User: My target is a fasciclin from Cyanobacteriota, and my binder is a nanobody.

Target: MPDIVDTAINAGSFNTLVTAITTAGLDTALKGSGPFTVFAPTDEAFSKLVSGTVESLLQDIPKLRQILEYHVVSGKVMAADVVKQNSVPTVEGSSLKIDASNGVKVNDATVVTPDVAADNGVIHAIDTVLIP

Starting design: QVQLQESGGGLVQPGGSLRLSCAASGFSSNYLAQSWVRQAPGEGREWVSTIPRKSGRTYYADSVEGRFTIARDNVKNTLYLLMDSLKSDDTAVYYCARLDLDPDNGLLAYWGQGTQVTVSS

How does the binder sit?

Reply: All structures and outcomes here are computed predictions, not measurements. Numbering is sequential along each chain, not by antibody convention.

The binder covers a largely helical surface. In CDR3, Leu107 lies against target Thr16, Thr19 and Leu58, its backbone hydrogen-bonding to those threonines, while Leu99 meets target Thr19 and Thr23. Leu32 of CDR1 rests on target Glu55 and Leu58. In CDR2, Pro52, Lys54, Ser55 and Tyr59 gather around target Gln59, and Thr50 and Tyr59 touch target Ile61. Framework Trp47 and Trp111 reach target Gly25 and Thr22, respectively.

User: Suppose Pro52 to Ser and Leu107 to Gln were present. Would this become a poorer binder?

Reply: Yes, a far poorer one is predicted, with no reliable pose. Pro52 and Leu107 both cover target Leu58, so polar replacements probably suit that greasy surface badly. The starting design remains the template, the design each new candidate builds on.

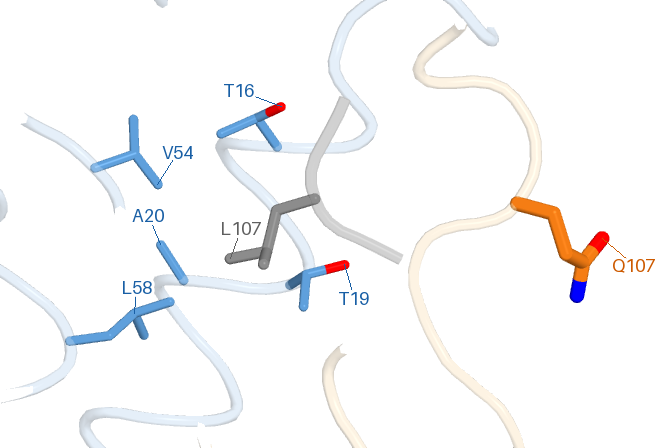
Leu107 to Gln overlaid on the template's pose, with the old side chain gray, the new one orange, and target Thr16, Thr19 and Leu58 blue. Only one of the repeated predictions is pictured each time, with dashes for its possible hydrogen bonds; the text goes by what most predictions agree on, which may be fewer bonds.

User: Do Leu32 to Thr and Ser55 to Asn reduce affinity?

Reply: No, they raise predicted affinity, and this becomes the template. Thr32 only grazes the leucine's former partners, and Asn55 keeps a hydrogen bond to the backbone of target Gln59. Elsewhere, binder Lys54 gains a salt bridge with target Glu55, and binder Leu101 settles against target Val54 and Glu55. Those gains may outweigh the lost packing.

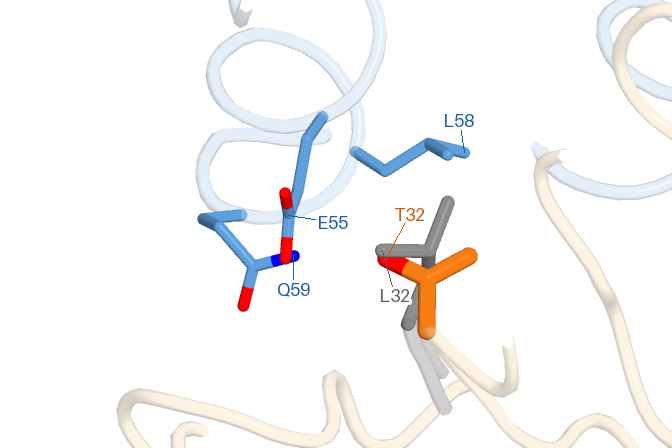
Leu32 to Thr beside target Glu55, Leu58 and Gln59.

User: Thr32 to Tyr with Pro52 to Ala: keep or toss, binding-wise?

Reply: Toss; predicted binding worsens sharply, and placement becomes uncertain. Tyrosine may crowd the target helix that Thr32 skims, while alanine gives up the rigid proline ring lying against target Gln59.

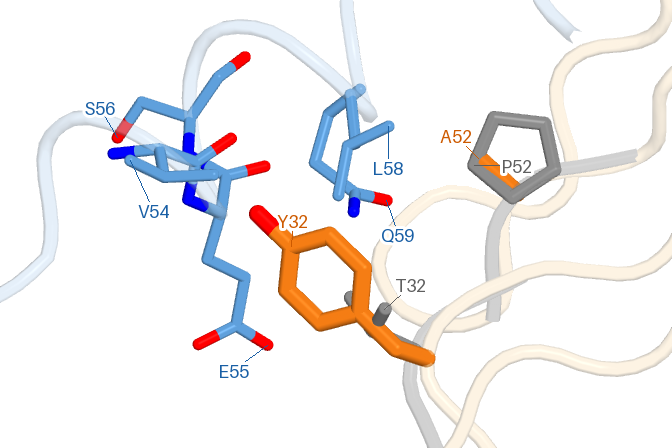
Thr32 to Tyr and Pro52 to Ala, overlaid near target Glu55, Leu58 and Gln59.

User: If you tried Asn55 to Ser and Ala109 to Lys, what would you anticipate?

Reply: A steep decline in modelled binding, without a dependable pose. Serine, like asparagine, bonds to target Gln59 in the starting design, so suspicion falls on the long, charged lysine, placed where alanine just brushes target Thr19. That remains an inference.

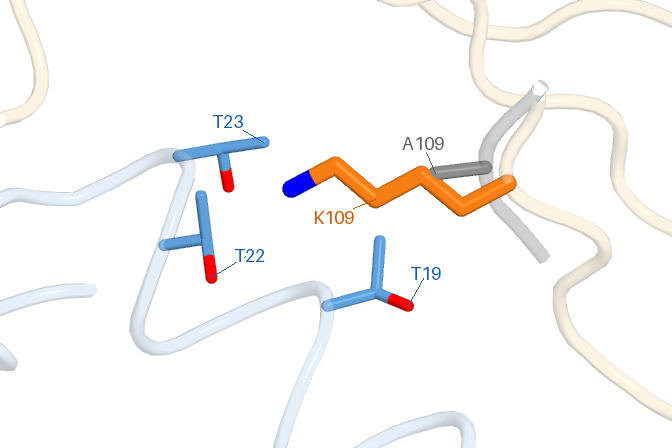
Ala109 to Lys, overlaid near target Thr19, Thr22 and Thr23.

User: Before I put Ser35 to Asn and Thr50 to Ser on the order sheet, do they hurt binding?

Reply: Yes, predicted binding suffers badly, and no clear pose emerges. Serine lacks the methyl group Thr50 may use against target Ile61, and asparagine adds bulk where Ser35 scarcely reaches target Thr23. Either could be responsible.

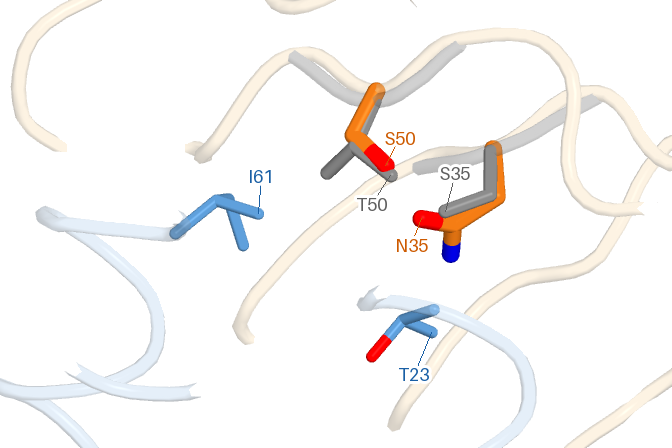
Thr50 to Ser and Ser35 to Asn, overlaid near target Thr23 and Ile61.

User: Suppose Asn55 to Tyr, Tyr59 to Phe and Asn105 to His were present. Would binding be poorer?

Reply: Yes, much poorer in the prediction, which cannot place the binder reliably. Asn55 and Tyr59 both hydrogen-bond to the backbone of target Gln59; phenylalanine lacks the necessary hydroxyl, and a ring at 55 may not fit. Asn105 has only marginal contact, with target Asn15.

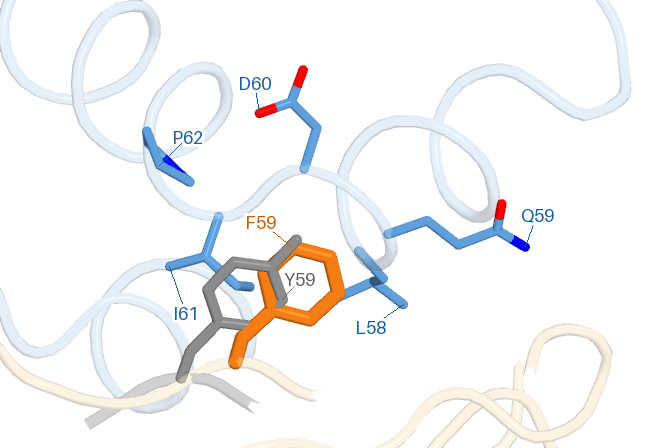
Tyr59 to Phe beside target Gln59, Ile61 and Pro62.

User: Do Leu99 to Tyr and Asn105 to His reduce affinity?

Reply: Yes, computed affinity drops greatly, leaving no trustworthy pose. Leu99 sits against target Thr23, where tyrosine may be too large. However, His105 also appears in the previous candidate, so it cannot be cleared.

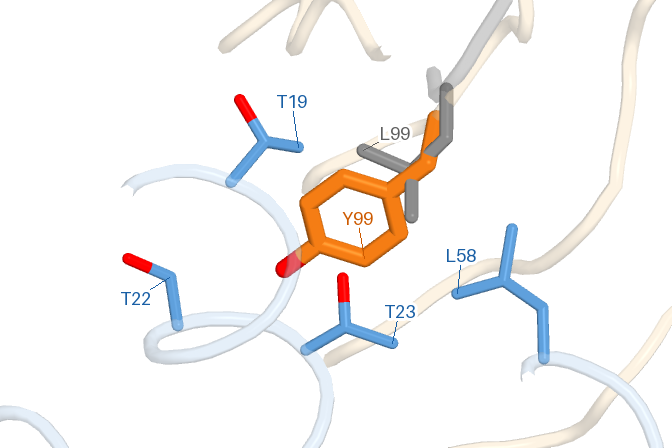
Leu99 to Tyr beside target Thr19, Thr22 and Thr23.

User: Leu107 to Asp with Ala109 to Asp: keep or toss?

Reply: Toss; expected binding is far worse, with the pose unresolved. Leu107 nestles among target Thr16, Thr19, Ala20 and Leu58, where burying a carboxylate is probably costly. Asp109 adds further charge near target Thr19.

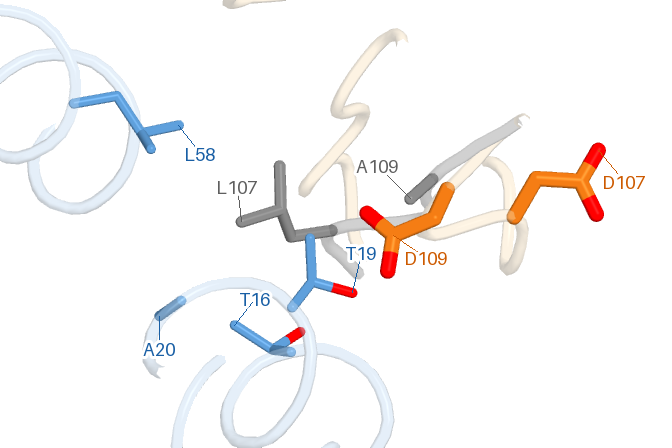
Leu107 to Asp and Ala109 to Asp, overlaid near target Thr16, Thr19 and Leu58.

User: What would you anticipate from Gly106 to Tyr and Leu107 to Val?

Reply: A large decline in predicted binding. Val107 still touches target Thr16 and Thr19, but loses the backbone hydrogen bonds and the reach to target Ala20 and Leu58. Tyr106 merely skims target Thr16 and Asp43. Valine seems too short, though losing glycine's flexibility could also reshape the loop.

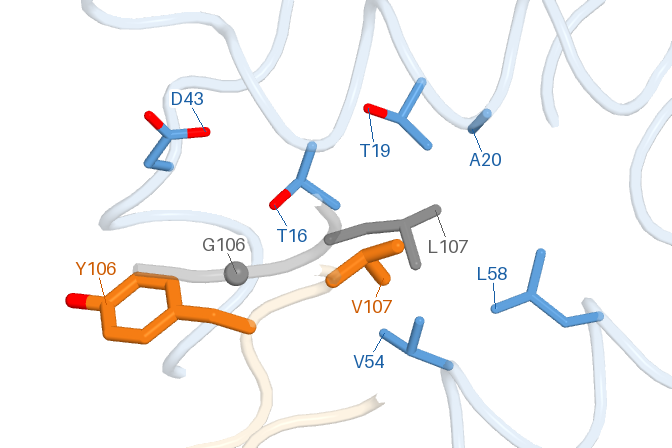
Leu107 to Val and Gly106 to Tyr beside target Thr16, Thr19, Asp43 and Leu58.

User: Before I order Thr32 to Leu, Asn55 to Ser and Leu99 to Ile, do they hurt binding?

Reply: No, they are predicted to help, and this becomes the template. Leu32 regains its packing against target Glu55 and Leu58, and the backbones of Leu32 and Ser55 again bond to target Gln59. Ile99 leans on target Thr19 instead of Thr23. Binder Lys54 loses its salt bridge, and Trp47 its contact with target Thr23 and Ala24. Only Ile99 separates this candidate from the start, so the net gain points to isoleucine, perhaps through its different branching.

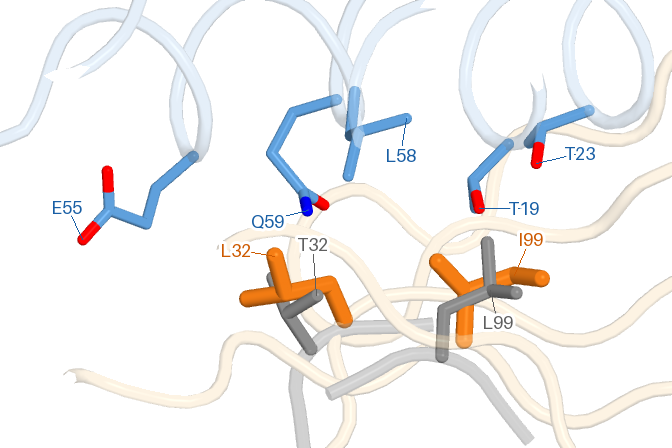
Thr32 to Leu and Leu99 to Ile beside target Thr19, Thr23, Glu55 and Leu58.

User: Suppose Ala33 to His and Leu107 to Trp were present. Would the binder be poorer?

Reply: Yes, far poorer by prediction, with no convincing pose. Leu107 now also reaches target Val54, and tryptophan may overfill its niche. Histidine likewise adds bulk where Ala33 grazes target Thr23.

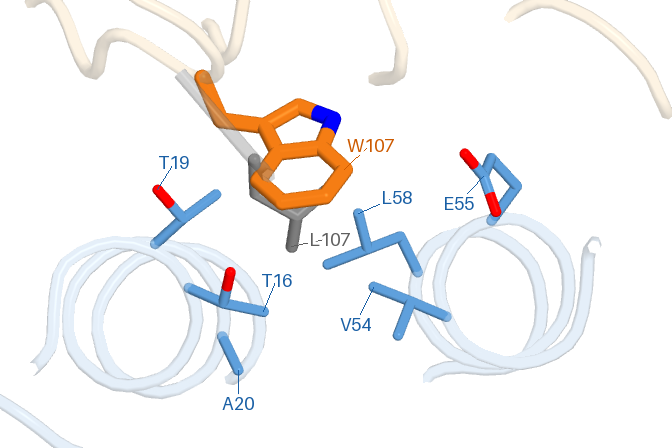
Leu107 to Trp beside target Thr16, Thr19, Val54 and Leu58.

User: Do Leu32 to Thr, Lys54 to Leu and Tyr59 to Trp reduce affinity?

Reply: Yes, modelled affinity falls sharply. Thr32 keeps target Leu58 but loses Glu55, which binder Leu54 picks up. Trp59 covers target Ile61 and Pro62 as tyrosine does, while binder Thr50 parts from Ile61. These modest shifts don't explain so large a drop.

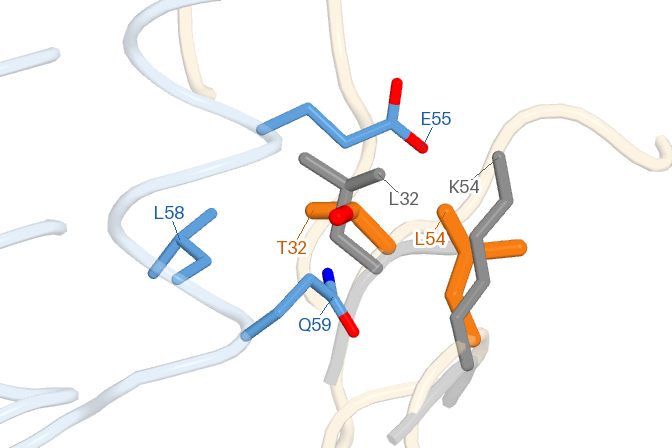
Leu32 to Thr and Lys54 to Leu beside target Glu55, Leu58 and Gln59.

User: Ser55 to Ile with Leu108 to Ile: keep or toss?

Reply: Toss; predicted binding worsens. Ile55 loses serine's hydrogen bonds with target Gln59, and binder Pro52 slips off target Leu58. Residue 108 hardly meets target Thr19 either way, so the missing hydroxyl at 55 seems the likelier cause.

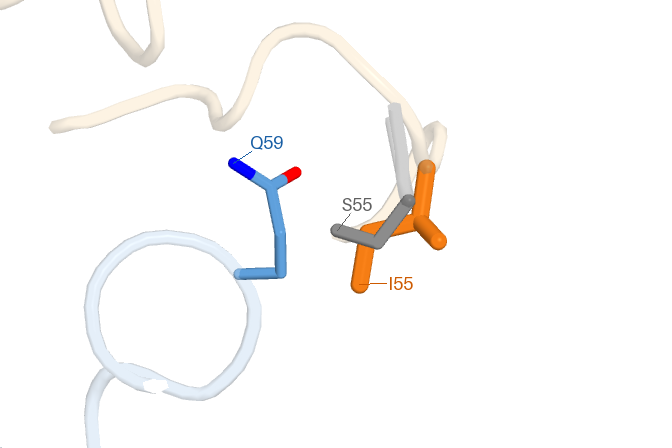
Ser55 to Ile beside target Gln59.

User: If you tried Tyr59 to Ile and Leu107 to Tyr, what would you expect?

Reply: A severe decline in computed binding, with no settled pose. Isoleucine removes the flat ring covering target Ile61 and Pro62, while tyrosine may be too long for leucine's place between target Thr19 and Leu58.

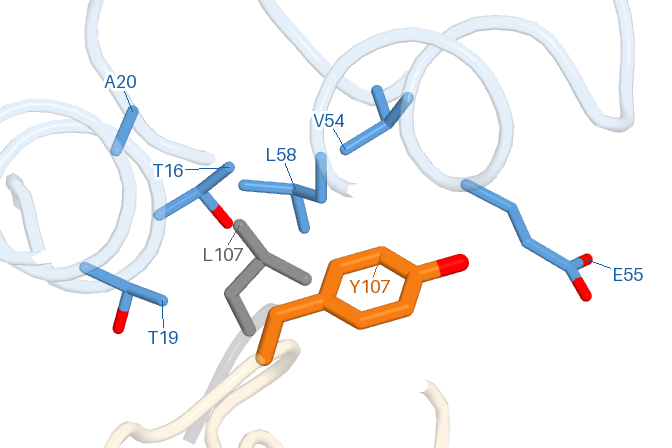
Leu107 to Tyr beside target Thr16, Thr19, Val54 and Leu58.

User: Before Leu101 to Met and Asn105 to Arg go on the order sheet, do they hurt binding?

Reply: No, predicted binding improves, and both are carried forward. Leu101 touches target Glu55, whereas the longer, flexible methionine also reaches Val54. Arg105, like asparagine, only brushes target Asn15. The added packing is a plausible reason, but neither substitution appears alone.

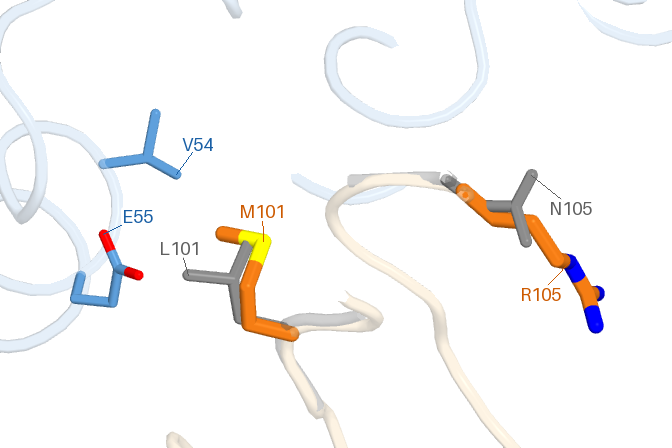
Leu101 to Met and Asn105 to Arg, with target Val54 and Glu55.

User: Which design comes out best overall?

Reply: That candidate, which is predicted to bind far better than the start. It carries Leu99 to Ile, Leu101 to Met and Asn105 to Arg.

Final design: QVQLQESGGGLVQPGGSLRLSCAASGFSSNYLAQSWVRQAPGEGREWVSTIPRKSGRTYYADSVEGRFTIARDNVKNTLYLLMDSLKSDDTAVYYCARIDMDPDRGLLAYWGQGTQVTVSS

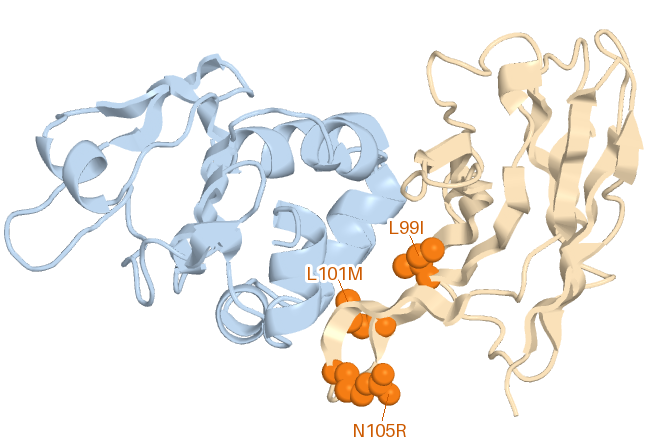
The final complex, with the target pale blue, the binder pale orange, and side chains differing from the start as orange spheres.

User: What does this target want from a binder?

Reply: The predictions favor medium-sized hydrophobic side chains against its helices: Leu107 between target Thr16, Thr19 and Leu58, Ile99 on target Thr19, and Met101 on target Val54 and Glu55. Leu32 adds packing, though threonine can serve there. In CDR2, they favor Pro52 and a small hydrogen-bonding residue at 55 beside target Gln59, with Thr50 and Tyr59 covering target Ile61. Framework Trp47 and Trp111 also contribute contacts but are never varied.

They disfavor candidates with polar, charged, shorter or aromatic residues at 107, a replaced Pro52 or Tyr59, bulky residues at 55, or charge at 109. Each of those substitutions comes with others, so the individual warnings are inferences.